# Shaping a nanobody against a Magasanikbacteria RNA-binding protein

A tyrosine on a β-strand, set between an arginine and two chain-ending leucines, distinguished this site on an RNA-binding protein from Candidatus Magasanikbacteria. All structures were computer models, and the effects on binding were predicted by evaluating them rather than measured.

Target sequence, possibly a single domain: MPLSFLGDTLKNRIAAQTPLKKQLQASRIVECAKELLLEMFGKEQERNIAALFLKNRTLTISCANSAVAQEVRLRQQEIVNGVNAKIGKNEVDRIRYLL

Starting nanobody: EVQLVESGGGLVQAGDSLRLSCTASGRTSSIDRTAWFRQAPGKEREFVSVIWWDDGITDYADSVRGRFSISADSAKNTVYLQMNSLKPEDTAVYYCAVGLADEDPFSLFESDYSHWGQGTQVTVSS

A model of the two together, with the target as the first chain:
């Protein structure tokens, strides 16, 4: 078999796996964020604060109202640091919150 | 520097629709989100809606959700606020504001935005 055939086959397999790997990694990061938010805000706030998704190193968090959003804003750095610590790497740079 | 110009305000009847525009000029490539706020007489500015330019995510205050719709035209550097089923309590000066990509991506408070338009008046009569 020519070497170019083997190289092309490997390249195609890597390309096909890349979107799945990123999806699985983002899901793991969101699960770590859910655990962190439960630890930081308590079970009573579970309906009021939820991690939704990670995109472009920004973690999006839903907040039930503007008072909850202000609490999240105040503790932003603690959330970023805590999620990255749970992951074991620097994957989150900032928080975005939505009502 | 970024400059913002709102337009489209006016006097309308309850139940009518109105579309506001916010056109940005200057260093527009640094904008990551555009929002609408409004201020009724004697009240604080309050959040109305936001759109994030990168992913098109939108958000709305509860008082306007389902009636107002925010959209963007990147070719024109313009954000629109479509306001349907208008009520007298929607009467306010409407301001657009932008947040820059190098700022924290907070969206719900006046202090989260450093660049503002001059405002356009919307009056809804009963």
């Amino acid at each position: 078999m020519p070497l170019s055939f083997l190289g092309d086959t490997l390249k195609n397999r890597i390309a096909a796996q890349t979107p799945l790997k990123k999806q699985l990694q983002a899901s793991r990061i969101v699960e770590c964020a859910k655990e962190l938010l439960l630890e930081m805000f308590g079970k009573e706030q579970e309906r009021n604060i939820a991690a939704l998704f990670l995109k472009n190193r920004t973690l999006t968090i839903s907040c039930a109202n503007s008072a909850v959003a202000q609490e999240v804003r105040l503790r932003q750095q603690e959330i970023v640091n805590g999620v990255n610590a749970k992951i074991g790497k620097n994957e989150v740079d900032r928080i975005r919150y939505l009502l | 520097e970024v400059q913002l110009v709102e337009s489209g305000g006016g006097l309308v009847q309850a139940g009518d629709s109105l579309r506001l525009s916010c056109t940005a000029s200057g260093r527009t490539s640094s904008i990551d989100r555009t929002a609408w706020f409004r201020q009724a007489p004697g009240k604080e500015r309050e959040f109305v809606s936001v759109i994030w330019w990168d992913d098109g995510i939108t958000d709305y205050a509860d008082s306007v959700r389902g009636r107002f719709s925010i959209s963007a035209d990147s070719a024109k550097n313009t954000v629109y606020l479509q306001m349907n089923s208008l009520k007298p309590e929607d009467t306010a000066v409407y301001y657009c504001a932008v947040g820059l990509a190098d700022e924290d991506p907070f969206s719900l408070f006046e202090s989260d935005y450093s660049h503002w338009g001059q405002g356009t008046q919307v009056t809804v009569s009963s």

Numbering is sequential along each chain, not by an antibody scheme. The target offered a strand from R94 to L98, the terminal L99, and helical residues from S66 to Q76. The binder's CDR2 met the strand, CDR3 spanned strand and helix, and D32 in CDR1 paired with target R94. Each candidate was built on the running best and compared with it.

## D55W/D59Y

D55W/D59Y ranked far lower and was dropped. In CDR2, D55 had formed a salt bridge with target R96, and D59 had hydrogen-bonded to the target's L99 backbone. The candidate yielded no reliable pose. Exchanging small acids for bulky rings may have disrupted both interactions.

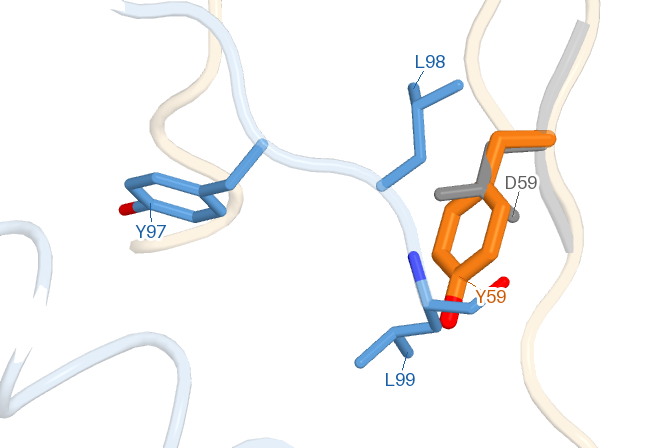
D59Y laid onto the earlier pose near target Y97, L98 and L99, with the old side chain gray, the new orange and target residues blue. These views use one predicted model apiece and draw its polar contacts as dashes; the text follows the consensus of the predictions, so the two can differ.

## W52F/D104P

Predicted affinity increased with W52F/D104P, which became the running best. In CDR2, F52 lay against target R96 as tryptophan had, while I57 gained contact with target F53. In CDR3, P104 only grazed target Q76, losing the aspartate's hydrogen bond. Proline may have stiffened the loop, but neither mutation was tested alone.

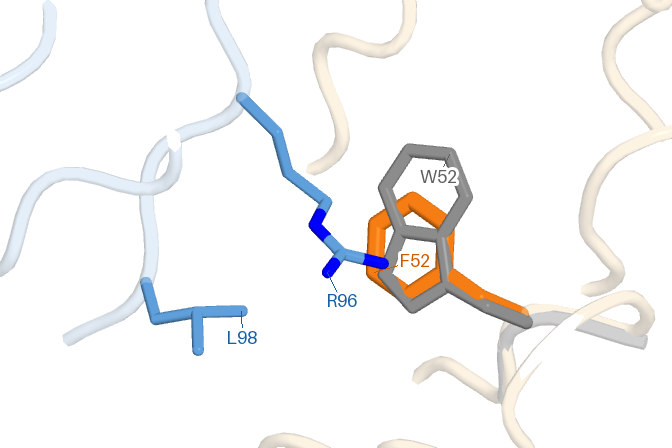
W52F beside target R96 and L98.

## P105Y

P105Y was predicted to be neutral and was not kept. This CDR3 position retained target R94 and R96 and traded I95 for T58. Binder F109 also reached target R73 and Y97, without net benefit.

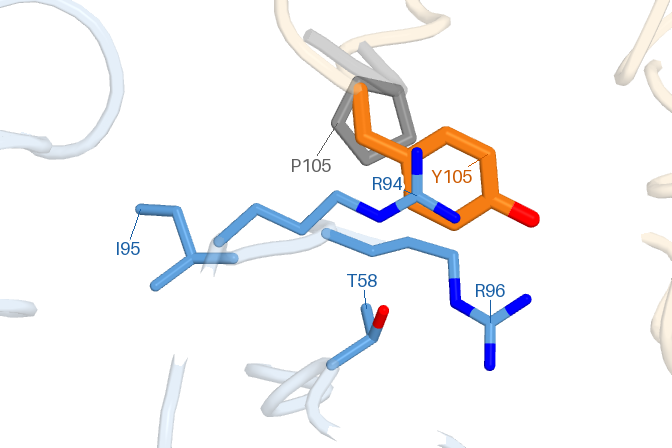
P105Y with target T58, R94, I95 and R96.

## A101G/L108F

The modelled interface deteriorated with these CDR3 mutations, and both were discarded. G101 lost alanine's backbone hydrogen bond to target R94. F108 touched target Y97 and L99 as leucine had, but binder D112 lost its hydrogen bond to Y97, and D59 its packing against L99.

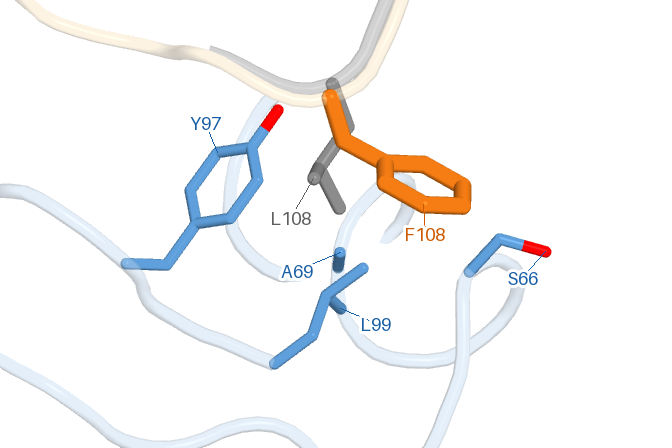
L108F with target S66, A69, Y97 and L99.

## L108F

Alone, L108F was predicted to be strongly deleterious and was rejected. Leucine had rested against target Y97 and L99, whereas phenylalanine gave no dependable pose. The larger ring perhaps fitted poorly with the loop as it then stood.

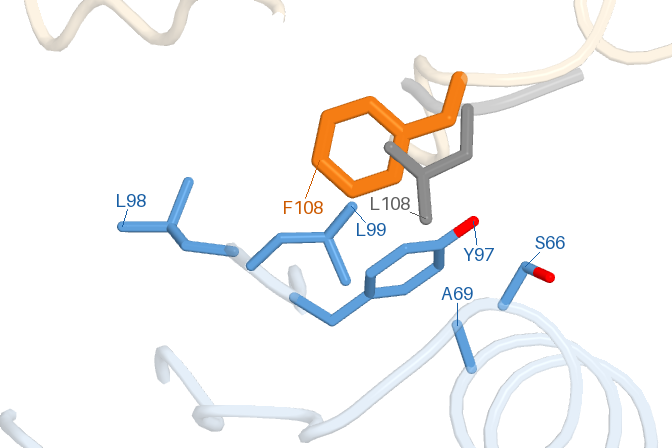
L108F near target S66, A69, Y97, L98 and L99.

## L108Y

L108Y ranked higher and became the running best. Tyrosine kept leucine's partners, added target L98 and hydrogen-bonded to the L99 backbone, while binder D59 lost its contacts there. Binder D54 and E103 gained hydrogen bonds to target N56 and R94, respectively. The hydroxyl plausibly anchored a ring otherwise hard to accommodate in this pose.

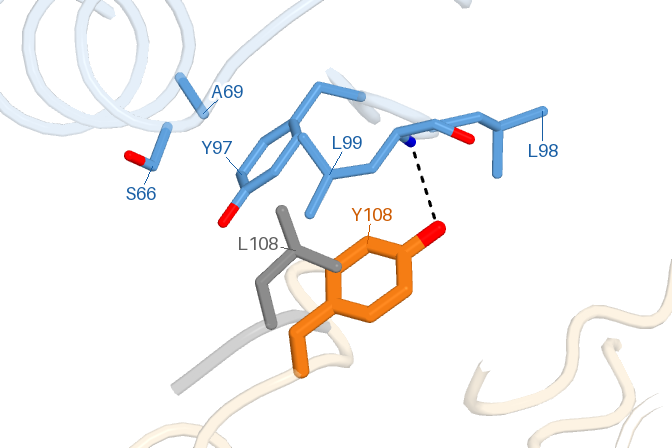
L108Y among target S66, A69, Y97, L98 and L99.

## F106L

Predicted binding was much weaker with F106L, which was set aside. In CDR3, F106 had bridged the target's helix and strand through R73, Q76 and Y97. No convincing pose emerged with leucine, suggesting that this arrangement needed the broad ring.

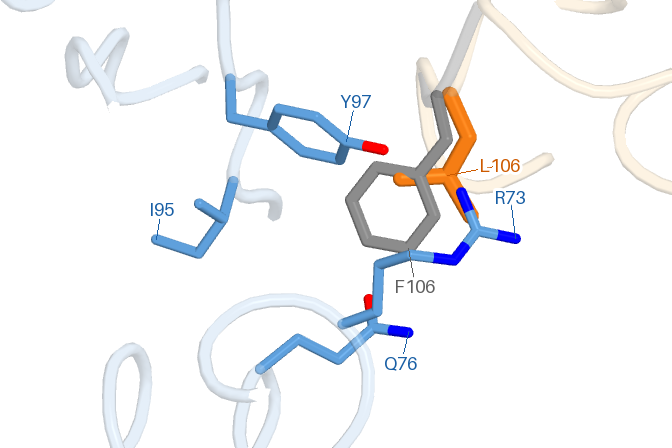
F106L laid onto the earlier pose near target R73, Q76, I95 and Y97.

## A101K

A101K was predicted to be beneficial and was carried forward. Yet lysine merely brushed target R94, where alanine had made a backbone hydrogen bond, and binder E103 lost its bond to R94 too. The contacts did not explain the gain.

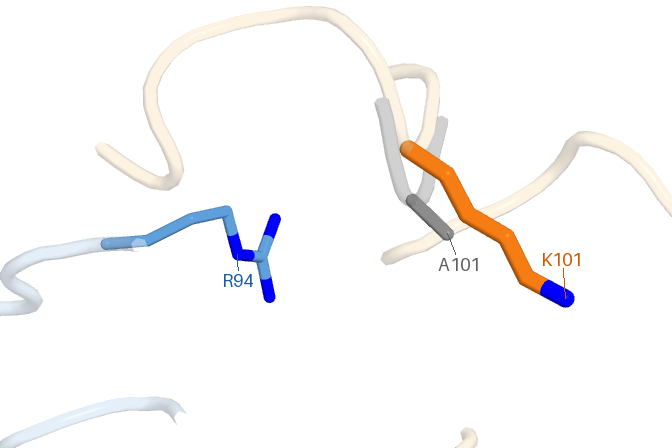
A101K beside target R94.

## P105Y

On this background, P105Y ranked far lower and was dropped. Tyrosine again traded target I95 for T58, but now binder I57 lost target R96 and P104 lost Q76. The earlier tolerance apparently depended on the surrounding residues.

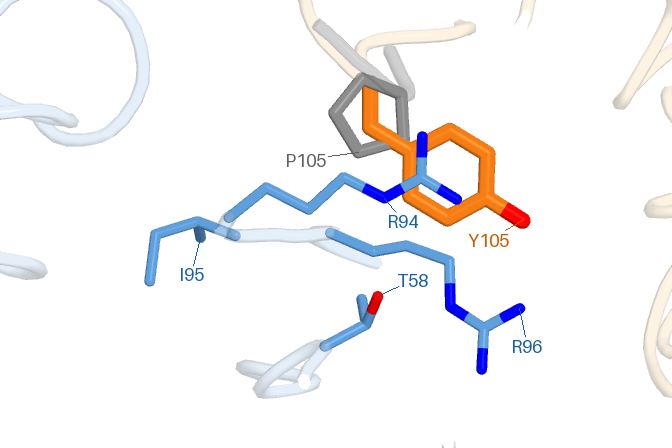
P105Y against target T58, R94, I95 and R96.

## Y108F

Predicted affinity decreased sharply with Y108F, so tyrosine stayed. The mutation removed only the hydroxyl, the likely partner of the target's L99 backbone, and left no reliable pose. This supported an anchoring role in that arrangement.

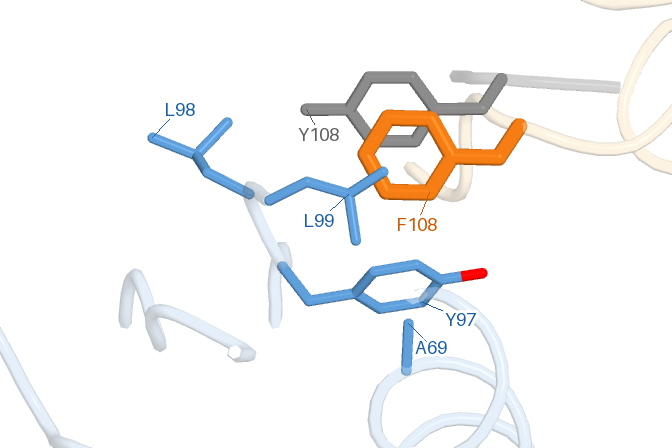
Y108F near target A69, Y97, L98 and L99.

## K101Q/D112W

K101Q/D112W was predicted to be highly deleterious and was discarded. K101 had scarcely touched target R94, while D112 in CDR3 had formed a salt bridge with target R73. The candidate had no trustworthy pose. Losing that charge pair was a plausible cause, though not an isolated one.

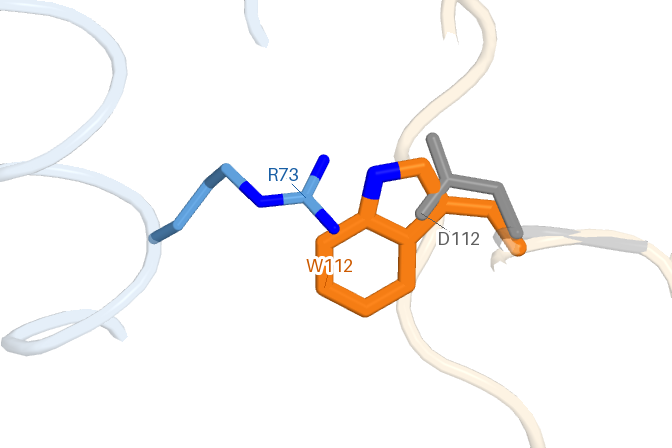
D112W laid onto the earlier pose beside target R73.

## P105Y/Y108F/S111E

The modelled interface deteriorated greatly with these CDR3 mutations, and none was kept. The pose shifted, and F108 gained target S66 and A69 but lost tyrosine's hydrogen bond. Y105 lay against target T58, R94 and R96. E111, replacing a serine with no steady contact, only skimmed target Q70 and R73. Binder I57 and P104 again lost target R96 and Q76, respectively.

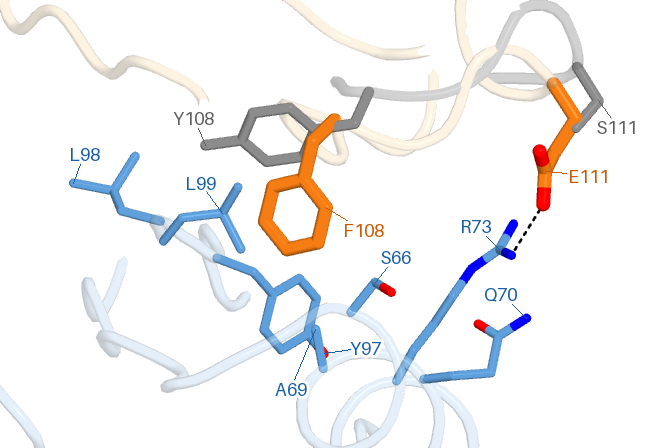
Y108F and S111E with target S66, A69, Q70, R73, Y97, L98 and L99.

## P105Y/F106L/Y108F

Predicted binding was much stronger with P105Y/F106L/Y108F, which became the running best. The pose shifted, and positions 105 and 106 largely exchanged partners. Y105 took over target R73 and Q76, while L106 lay against R94 and R96 and made a backbone-to-backbone hydrogen bond with Y97. F108 spanned target S66, A69 and Y97 through L99. Binder F47, in the framework, gained target L99 and F52 gained L98, although D32 lost its salt bridge.

Each mutation alone had ranked far lower on an earlier or identical background. Together they probably allowed a new loop placement, with a ring still facing the helix.

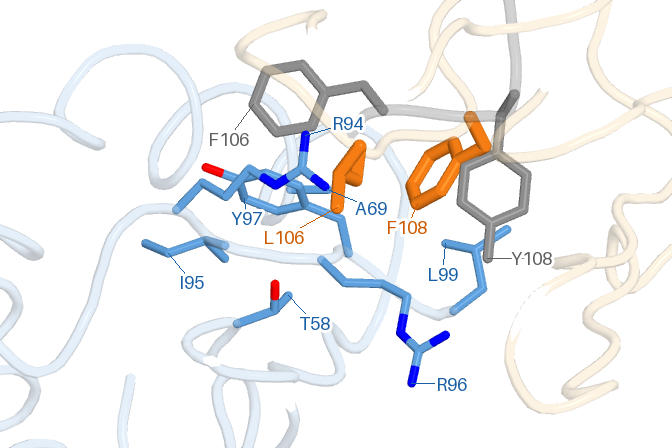
Y108F and F106L with target T58, A69, R94, I95, R96, Y97 and L99.

## D59G/Y105F/F108L

D59G/Y105F/F108L ranked far lower and was rejected. G59 gave up aspartate's hold on target L98 and L99, F105 kept Q76 but lost R73, and L108 retained only Y97 and L99. Binder D32 regained target R94, but binder R33 came near the same positive charge. Thinner packing probably contributed, though no single mutation could be blamed.

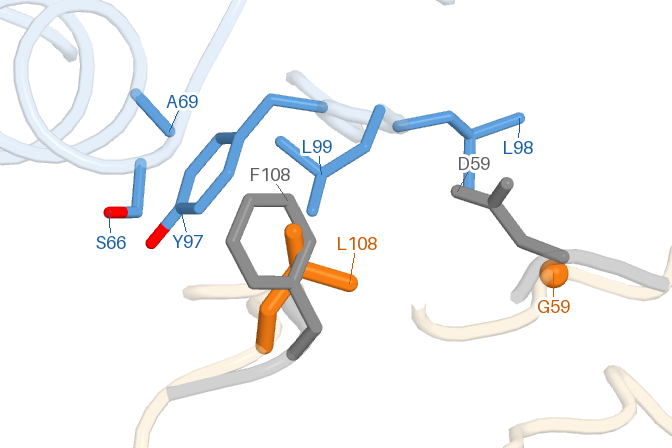
F108L and D59G near target S66, A69, Y97, L98 and L99.

## D32E

D32E left predicted affinity essentially unchanged and was not kept. The longer acid formed a salt bridge with target R94, where aspartate now had no steady contact. The cost of shedding water may have offset the attraction.

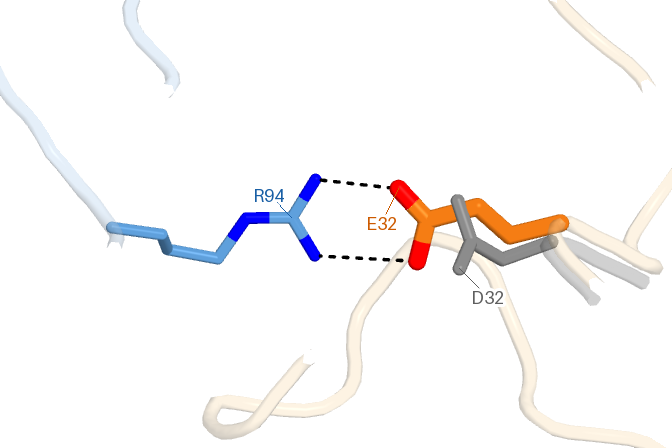
D32E beside target R94.

## D59E

Predicted binding was weaker with D59E, so aspartate stayed. Glutamate preserved the packing and backbone hydrogen bond at target L99, but both it and binder F108 lost target L98. Its extra length may have disturbed their fit.

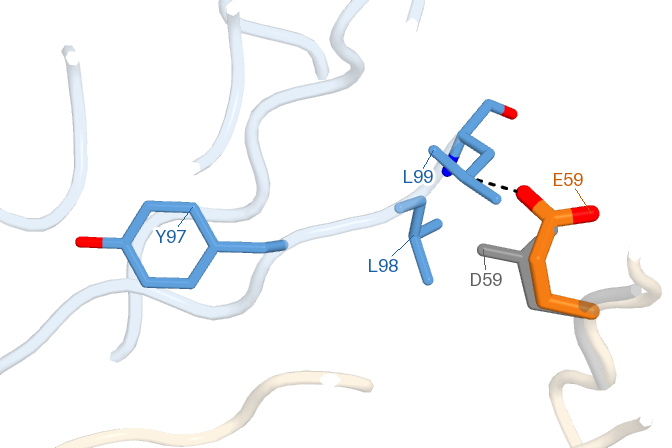
D59E with target Y97, L98 and L99.

## What the predictions favored

The overall best carried W52F/A101K/D104P/P105Y/F106L/L108F. It ranked far higher than the start, with a confidently modelled interface.

Final sequence: EVQLVESGGGLVQAGDSLRLSCTASGRTSSIDRTAWFRQAPGKEREFVSVIFWDDGITDYADSVRGRFSISADSAKNTVYLQMNSLKPEDTAVYYCAVGLKDEPYLSFFESDYSHWGQGTQVTVSS

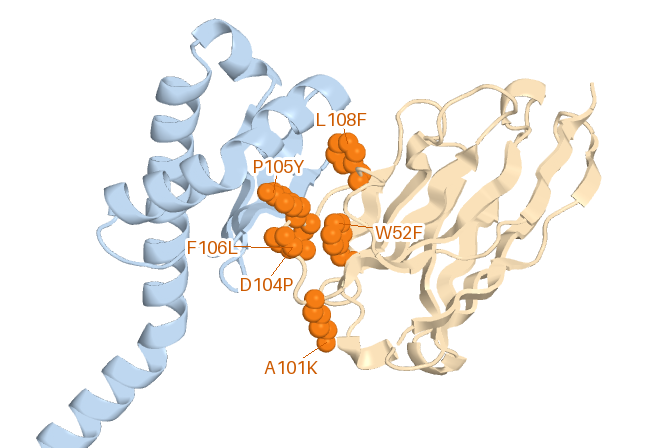
The final complex, with the target pale blue, the binder pale orange and side chains that differ from the start as orange spheres.

The predictions favored hydrophobic cover over target Y97, L98 and L99, supplied by binder F108 with F47, F52 and I57. The target's helix suited aromatic rings at binder positions 105 and 109, while L106 paired its backbone with the strand. Around this core, binder D55 and D112 met target R96 and R73, and the short D59 held the L99 backbone. A further salt bridge to target R94 added no evident benefit.

Changes to avoid included lengthening D59, combinations that replaced these acids with bulky rings, and introducing the mutations at 105, 106 and 108 separately. Position 108 favored tyrosine in the earlier pose, and phenylalanine succeeded only alongside both Y105 and L106.